# Fitting a minibinder to a bacterial DUF3127 protein

How does a small helical protein grip a surface where oily and charged groups sit side by side? The target, a bacterial DUF3127 domain-containing protein, presents aromatic rings among lysines, arginines and glutamates, and ends in an acidic tail with a hydrophobic tip. The structures described here and the effects of each mutation are all computed, not measured.

The target sequence: MYEATGKLKVIFDTQTFPSGFTKREFVVTIGDQNYPQDVKFELIKDKCSWLDNFQQDQEVTISFDIRGNEYKGKYYVNLNCWKIVGANAGGGTQAPPQQTPAGNVASSGEPSADDLRSDDIPF

The starting binder, 80 residues long: ENVYQAAQKLIDRLQRRLRRMVRRGKSKRAVRREFQRFAREFKAVMLRYDSQMNDADVDEIFEAFEEANTFFRKMVRRAQ

This is the structural model for those sequences.
């Protein structure tokens, strides 16, 4: 589990694929003012509507998973948001219930590694 | 048909089969084996449609696979 805090820079429209899968991307500016990083995150399915409660320039904390894949020697990564919390009352104060206890260190220790990293799975 | 349609067919079939297997009391091992077969078929679909995919298409196809993986993890927890 990972967390980042920053300022919402861009909120994109929800994108719908032919399968009915929906994705909504957004960008948060993270890092100090001398070395800002514009980082893209995504929400999927019913979570896409969460951004309706947030606005550009709002300070937010994003809880996310790193999803990475390899295909033909190229590497693909997505930051999948599962919690977004605002820091002000400027129209986007409601976020999903807090699921990050105080002192929680970001880790991926809960994945079913045997389920994903078996030698019988070609990815 | 395109790669998205082909991938979605595999995912729909996987979901139906995994639900049935859990309902019928199949073991965690059986559920894992079914997902392993799906993963091989999914890679075969990507290879079959390789010439029609750019990097963005590959990325989106992997999003679909990761959602199938999430469903699989739910099903294996419920299996015997």
């Amino acid at each position: 589990m990972y967390e980042a805090t920053g300022k919402l820079k861009v909120i994109f429209d929800t994108q719908t694929f032919p399968s009915g899968f929906t994705k909504r991307e957004f960008v948060v500016t993270i890092g100090d003012q001398n070395y800002p990083q514009d980082v893209k995150f995504e929400l999927i399915k019913d979570k896409c509507s969460w951004l309706d409660n947030f606005q550009q320039d709002q300070e937010v904390t994003i809880s996310f998973d790193i999803r990475g894949n390899e295909y033909k020697g190229k590497y693909y990564v997505n930051l999948n948001c599962w919690k977004i919390v605002g820091a002000n009352a400027g129209g986007g104060t409601q976020a999903p219930p807090q699921q990050t206890p105080a002192g929680n260190v970001a880790s991926s220790g809960e994945p079913s590694a045997d389920d994903l990293r078996s030698d019988d799975i070609p990815f | 048909e395109n790669v998205y349609q082909a991938a979605q067919k595999l995912i729909d079939r996987l979901q139906r089969r995994l639900r049935r297997m859990v309902r019928r009391g199949k073991s965690k091992r059986a559920v894992r084996r079914e997902f392993q077969r799906f993963a091989r078929e999914f890679k075969a679909v990507m290879l079959r449609y390789d010439s029609q995919m750019n990097d963005a298409d590959v990325d989106e196809i992997f999003e679909a696979f990761e959602e199938a993986n999430t469903f699989f993890r739910k099903m294996v927890r419920r299996a015997q």

Each mutant is made from, and compared with, the best design so far, called the parent sequence.

## Binder helices 2 and 3

Does the mutant with arginine 32 to tyrosine and arginine 73 to leucine lose affinity for the target? No, predicted affinity is about the same, and the parent sequence stays. Neither arginine, in helices 2 and 3 respectively, has a steady partner. In a shifted pose, Tyr32 grazes the target's tail and Leu73 rests against target Ala113, contacts that seem too light to matter.

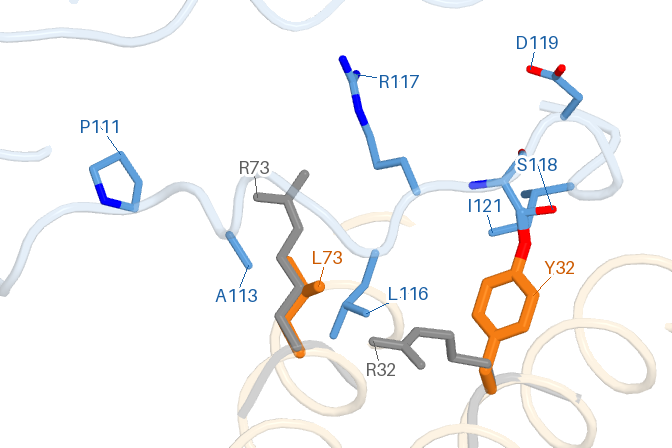
Arginine 32 to tyrosine and arginine 73 to leucine, with old side chains gray, new ones orange and target residues, including Ala113, Asp119 and Ile121, blue. Throughout, dashed lines are the polar contacts of just the one model drawn; the description keeps to bonds found in a majority of the models.

Do methionine 46 to tyrosine and phenylalanine 65 to valine bring about stronger binding? No, predicted binding weakens greatly. Met46 in helix 2 lies against target Tyr71 and shares a backbone hydrogen bond with it, while Phe65 in helix 3 has no steady contact. The mutant cannot be placed reliably. A rigid ring may fit poorly where methionine bends, or valine may weaken the binder's own helix.

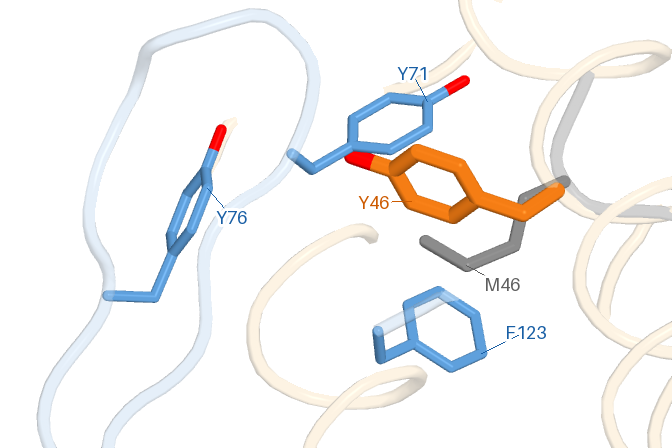
Methionine 46 to tyrosine, laid onto the parent's pose beside target Tyr71, Tyr76 and Phe123.

Would you expect glutamate 63 to serine and glutamate 67 to tyrosine to destabilise the complex? No, the complex is predicted to be stabilised, and both helix 3 mutations enter the parent sequence. Glu63 hydrogen-bonds to target Asn78 but sits near the like charge of target Glu42. Ser63 instead hydrogen-bonds to that glutamate and to target Lys23.

Tyr67 gives up salt bridges to target Lys45 and Arg67 while still covering target Phe21, Ile44 and Lys45, and binder Glu66 now pairs with that arginine. Less repulsion and broader aromatic packing could both contribute.

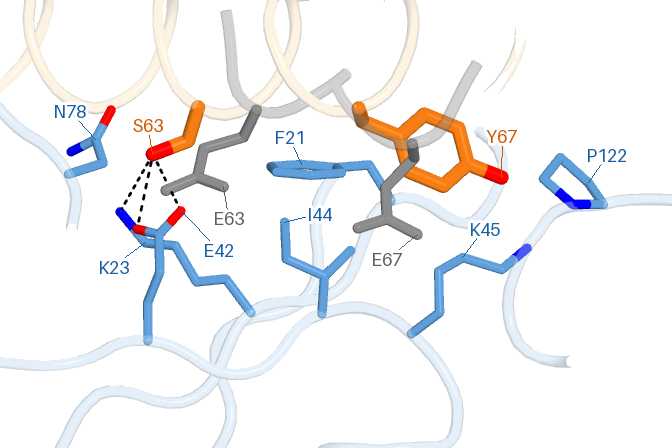
Glutamate 63 to serine and glutamate 67 to tyrosine, with target Phe21, Lys23, Glu42, Ile44 and Lys45.

## The aspartates facing target Tyr71 and Tyr76

What is the verdict on aspartate 50 to glutamine with threonine 70 to glutamate: tighter, looser or the same? Much looser, by prediction. Asp50 in helix 2 hydrogen-bonds to target Tyr71 and forms a salt bridge with target Lys72. Neutral Gln50 manages only a hydrogen bond to the lysine. In helix 3, Glu70 trades a faint contact with target Arg67 for a salt bridge to target Lys47, apparently too little compensation.

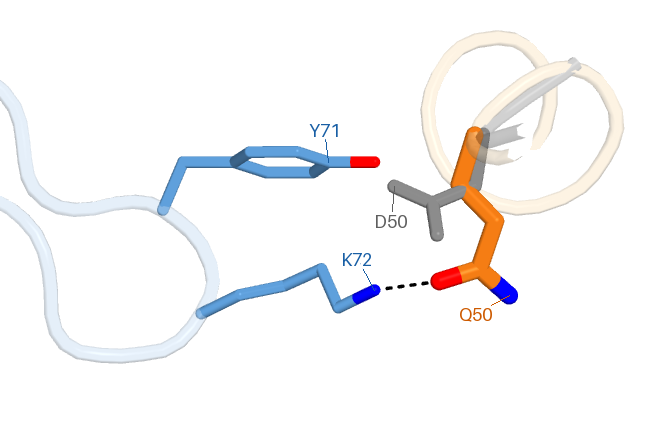
Aspartate 50 to glutamine near target Tyr71 and Lys72, with the parent binder laid onto the new pose.

How does aspartate 55 to lysine compare with the parent sequence? It falls short in predicted affinity. Early in helix 3, Asp55 pairs with target Lys74 and hydrogen-bonds to target Tyr76. Lys55 loses both bonds and only brushes the tyrosine, and its positive charge is probably unwelcome beside the target's lysine.

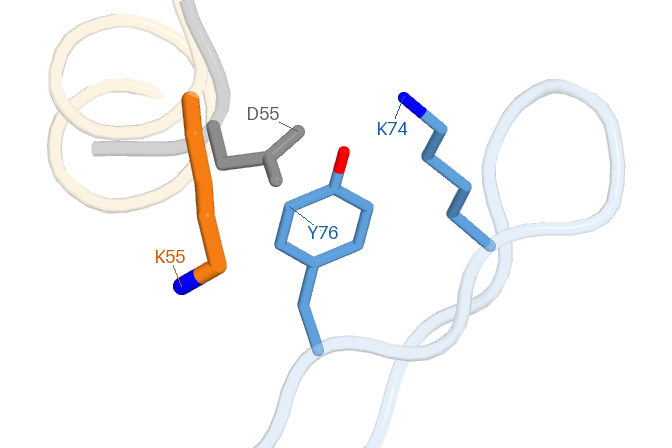
Aspartate 55 to lysine, with target Lys74 and Tyr76.

Is aspartate 50 to alanine worth pursuing? No, it is predicted to bind far worse, with no dependable pose. A methyl group can replace neither the hydrogen bond to target Tyr71 nor the salt bridge to target Lys72. Because this mutation comes alone, it ties the loss to Asp50 itself.

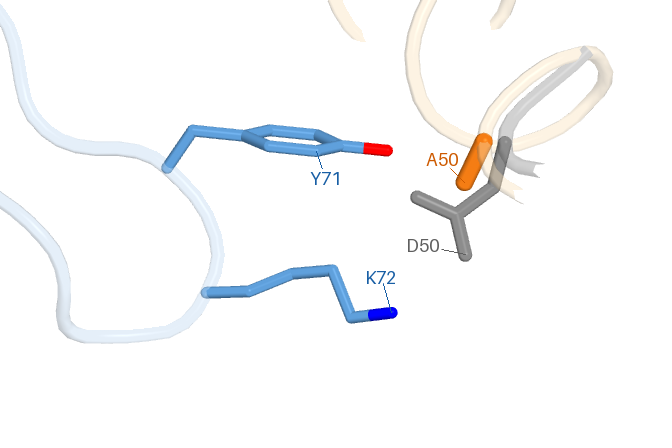
Aspartate 50 to alanine, laid onto the parent's pose beside target Tyr71 and Lys72.

## Along helix 3

Does the phenylalanine 71 to lysine mutant lose affinity? No, computed affinity is preserved, and the parent sequence stays. Neither side chain at binder position 71 holds a steady contact with the target. The pose shifts and binder Lys43 gains a salt bridge to target Glu70, without a net benefit.

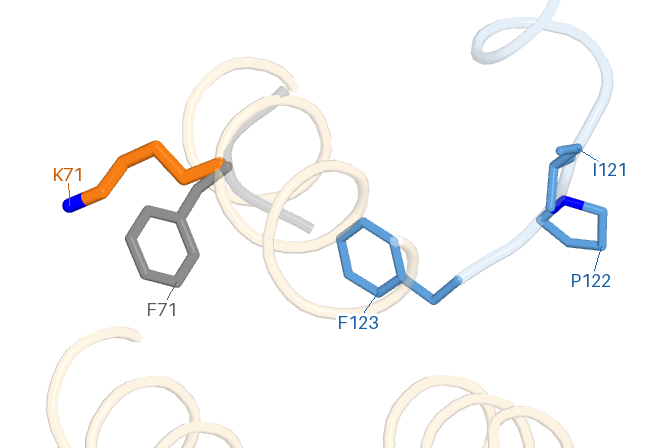
Phenylalanine 71 to lysine, with target Ile121, Pro122 and Phe123.

Do valine 58 to tryptophan and methionine 75 to leucine strengthen binding? No, modelled binding weakens sharply, and no convincing complex forms. Val58 nestles against target Tyr71 and Tyr76, whereas Met75 has no lasting contact. The likeliest explanation is that tryptophan is too large for the space beside the two rings.

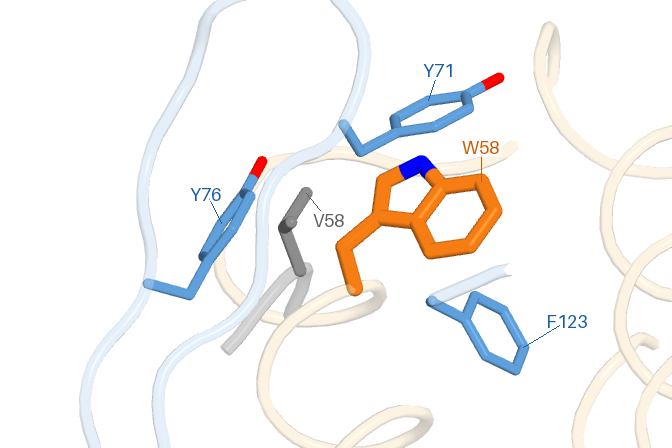
Valine 58 to tryptophan, with target Tyr71, Tyr76 and Phe123.

Would aspartate 55 to arginine and glutamate 66 to leucine destabilise the complex? Yes, severely, according to the prediction, which leaves the binder's placement uncertain. Arginine reverses the charge that pairs with target Lys74. Leucine cannot reproduce Glu66's salt bridge to target Arg67 or its hydrogen bond to target Asn69. Either loss may contribute.

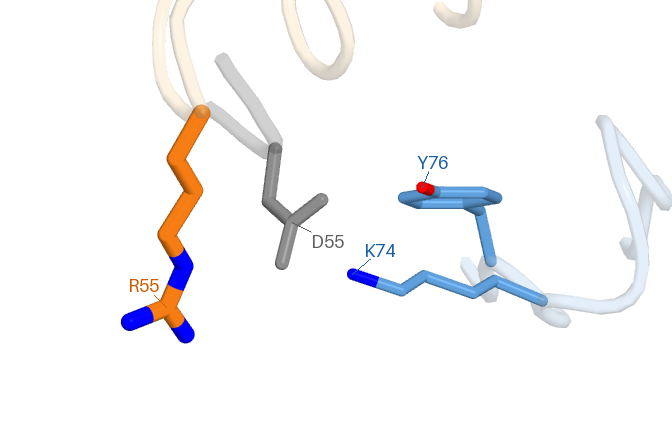
Aspartate 55 to arginine, laid onto the parent's pose beside target Lys74 and Tyr76.

Is binding tighter, looser or the same with arginine 73 to glutamate? About the same, as computed, so the mutation is not kept. In this parent, Arg73 touches target Asp115 and lies near the like charge of target Arg67. Glu73 makes a salt bridge with that arginine as the pose shifts. The contacts do not explain why this brings no gain.

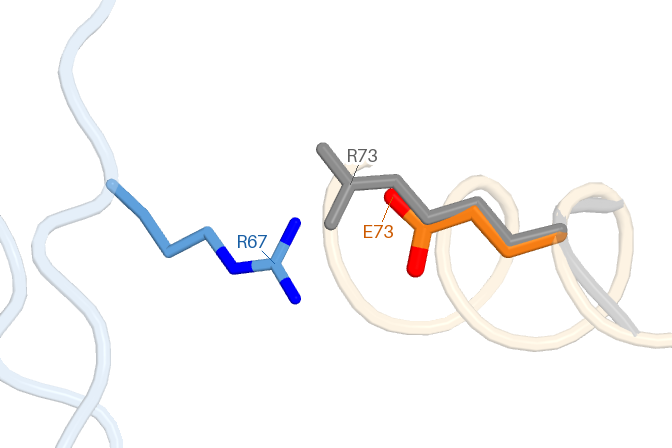
Arginine 73 to glutamate near target Arg67, with the parent binder laid onto the new pose.

## Around the binder's loop and the ends of helix 3

How does aspartate 50 to glutamine with methionine 53 to glycine compare with the parent sequence? Its predicted affinity falls far short, and no reliable pose emerges. Glutamine removes the charge facing target Lys72, while glycine removes a loop side chain that leans on target Tyr71. Glycine may also loosen the loop, though its share cannot be separated.

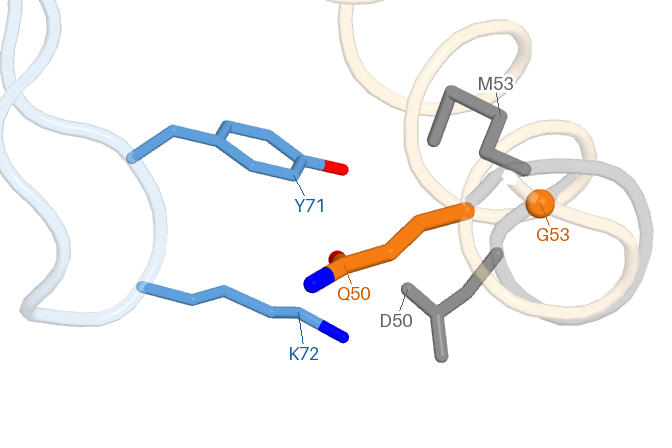
Aspartate 50 to glutamine and methionine 53 to glycine, with target Tyr71 and Lys72.

Is methionine 75 to leucine with arginine 78 to tyrosine worth pursuing? Not for binding, which is predicted to be essentially unchanged. Neither original residue steadily engages the target. Leu75 now meets target Phe123, and Tyr78 meets target Ile121 and Phe123. Salt bridges appear elsewhere too, so more contacts need not mean a better design.

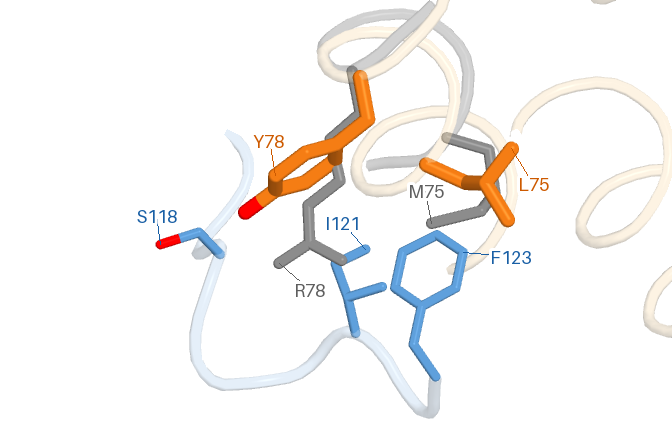
Methionine 75 to leucine and arginine 78 to tyrosine, with target Ser118, Ile121 and Phe123.

Does the mutant with aspartate 50 to glycine and arginine 77 to phenylalanine lose affinity? Yes, the predicted loss is large. Gly50 scarcely reaches target Tyr71 and Lys72, and binder Leu47 also leaves the tyrosine. Position 77 only skims target Asp115 before and after, so the missing aspartate is the likelier cause.

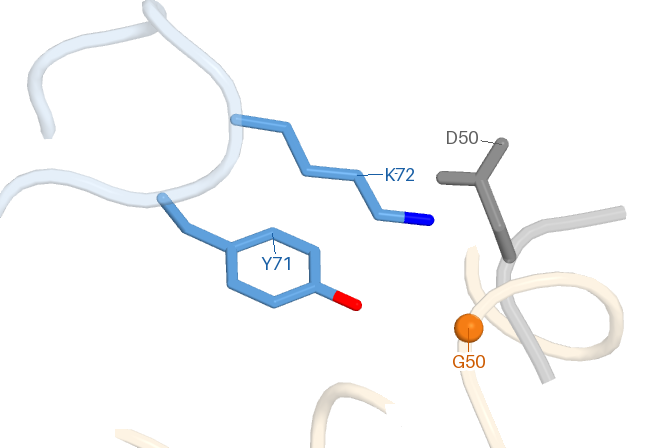
Aspartate 50 to glycine, with target Tyr71 and Lys72.

Do valine 58 to leucine and arginine 77 to glutamine bring about stronger binding? No, predicted binding weakens. Leu58 still touches target Tyr71 and Tyr76, but binder Met53 and Phe62 both lose contact with target Tyr71. Gln77 gives up a faint touch on the target's tail. The longer leucine may push its neighbours away, consistent with the tryptophan mutant.

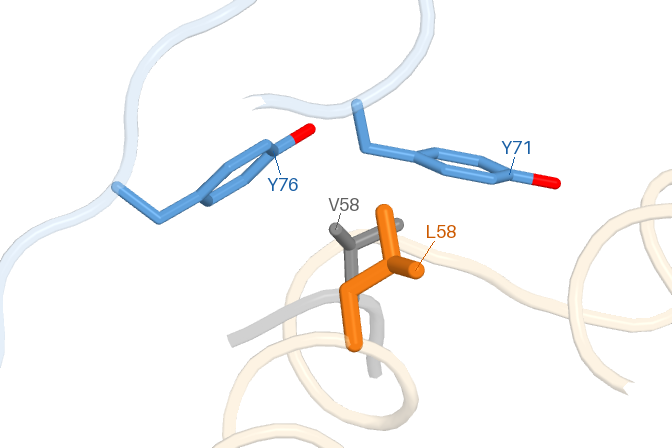
Valine 58 to leucine, with target Tyr71 and Tyr76.

## The middle of helices 2 and 3

Would you expect alanine 64 to methionine and glutamate 66 to asparagine to destabilise the complex? No, it is predicted to be far more stable, and both mutations join the parent sequence. Met64 lies on target Phe21 as alanine does, but offers more hydrophobic surface. Asn66 exchanges the salt bridge with target Arg67 for a backbone hydrogen bond, keeps a hydrogen bond to target Asn69 and adds one to target Asn78.

Binder Arg32, Gln36 and Met46 also gain contacts with the target's tail. The short amide may suit these polar strands well, but neither mutation can claim the gain alone.

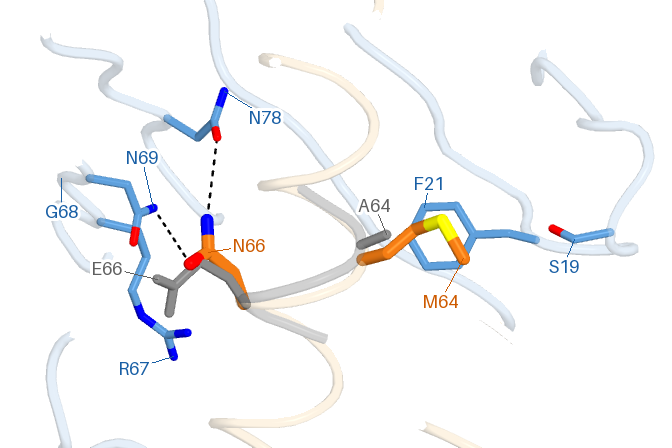
Alanine 64 to methionine and glutamate 66 to asparagine, with target Phe21, Arg67, Asn69 and Asn78.

What is the verdict on lysine 43 to tryptophan with phenylalanine 62 to glutamine? Much looser binding is predicted. Phe62 spans target Asn69, Glu70, Tyr71, Tyr76 and Phe123, of which Gln62 retains only the asparagine. In helix 2, Trp43 keeps the lysine's contact with target Phe123 and adds target Asn69 and Tyr71, but binder Met46 loses its packing against both rings. The new aromatic group apparently cannot replace the old one, and may itself intrude.

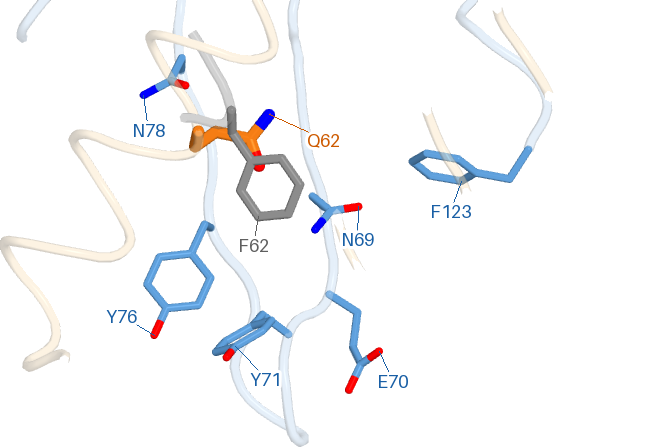
Phenylalanine 62 to glutamine, with target Asn69, Glu70, Tyr71, Tyr76 and Phe123.

How does glutamine 36 to arginine compare with the parent sequence? It matches closely in predicted affinity and is not carried forward. Both side chains reach from helix 2 to target Ile121, a contact that probably has no use for the added charge.

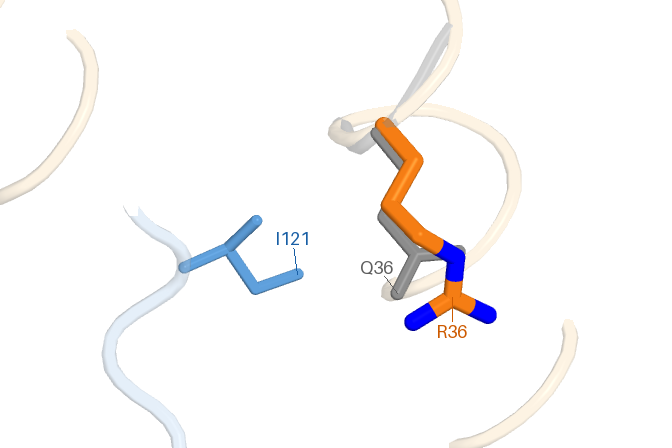
Glutamine 36 to arginine, with target Ile121.

Is glutamate 60 to alanine worth pursuing? Yes, it is predicted to bind better, and it becomes the parent sequence. Glu60 in helix 3 touches target Phe17 and pairs with target Lys23, but lies close to target Glu25. Ala60 keeps the ring contact, binder Asp59 takes over the lysine, and binder Tyr4 reaches target Pro18. Thinning a cluster of negative charges plausibly helps, although Asp59 now sits near target Glu42.

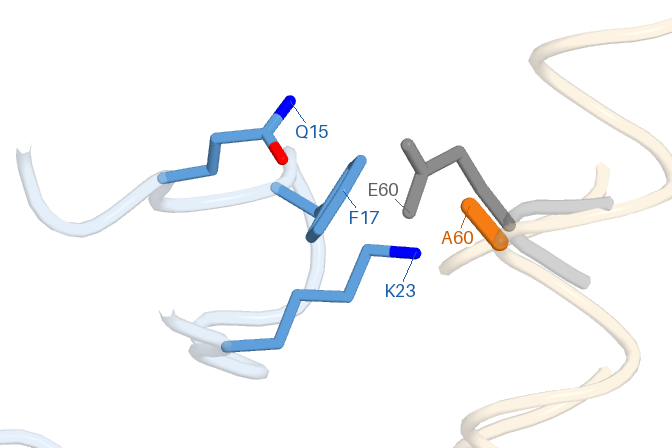
Glutamate 60 to alanine, with target Gln15, Phe17 and Lys23.

## The whole interface

The best design carries glutamate 60 to alanine, glutamate 63 to serine, alanine 64 to methionine, glutamate 66 to asparagine and glutamate 67 to tyrosine. It is predicted to bind far better than the starting binder, with a confidently modelled interface.

Its sequence: ENVYQAAQKLIDRLQRRLRRMVRRGKSKRAVRREFQRFAREFKAVMLRYDSQMNDADVDAIFSMFNYANTFFRKMVRRAQ

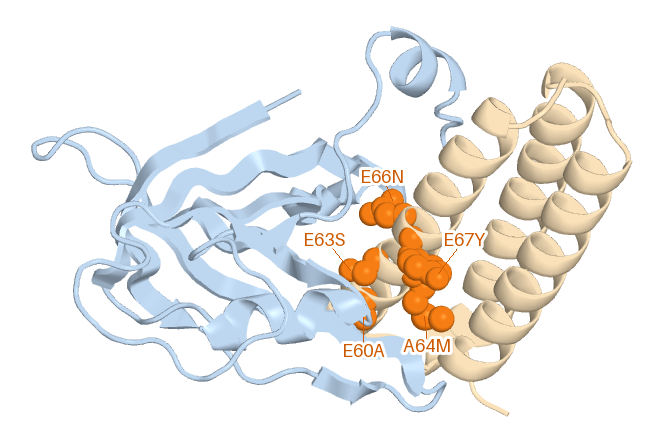
The final complex, with the target pale blue, the binder pale orange and side chains that differ from the start as orange spheres.

What does this target want from a binder? Around target Tyr71 and Tyr76, the predictions favor close hydrophobic packing from binder Met46, Leu47, Met53, a compact Val58 and an aromatic Phe62. At the rim they favor two acids, binder Asp50 and Asp55, each pairing with a target lysine and hydrogen-bonding to a target tyrosine.

Along the middle of helix 3, they favor neutral side chains: a small Ala60, hydrogen-bonding Ser63 and Asn66, and larger Met64 and Tyr67 against target Phe21. Only the preferences at positions 50, 55 and 60 rest on single mutations, so the others are less certain.

The predictions argue against neutralising binder Asp50 or reversing the charge of Asp55 and, more tentatively, against enlarging residues 46 and 58 or removing the ring at 62. Extra contacts with the target's tail from binder positions 75 and 78 bring no predicted gain by themselves.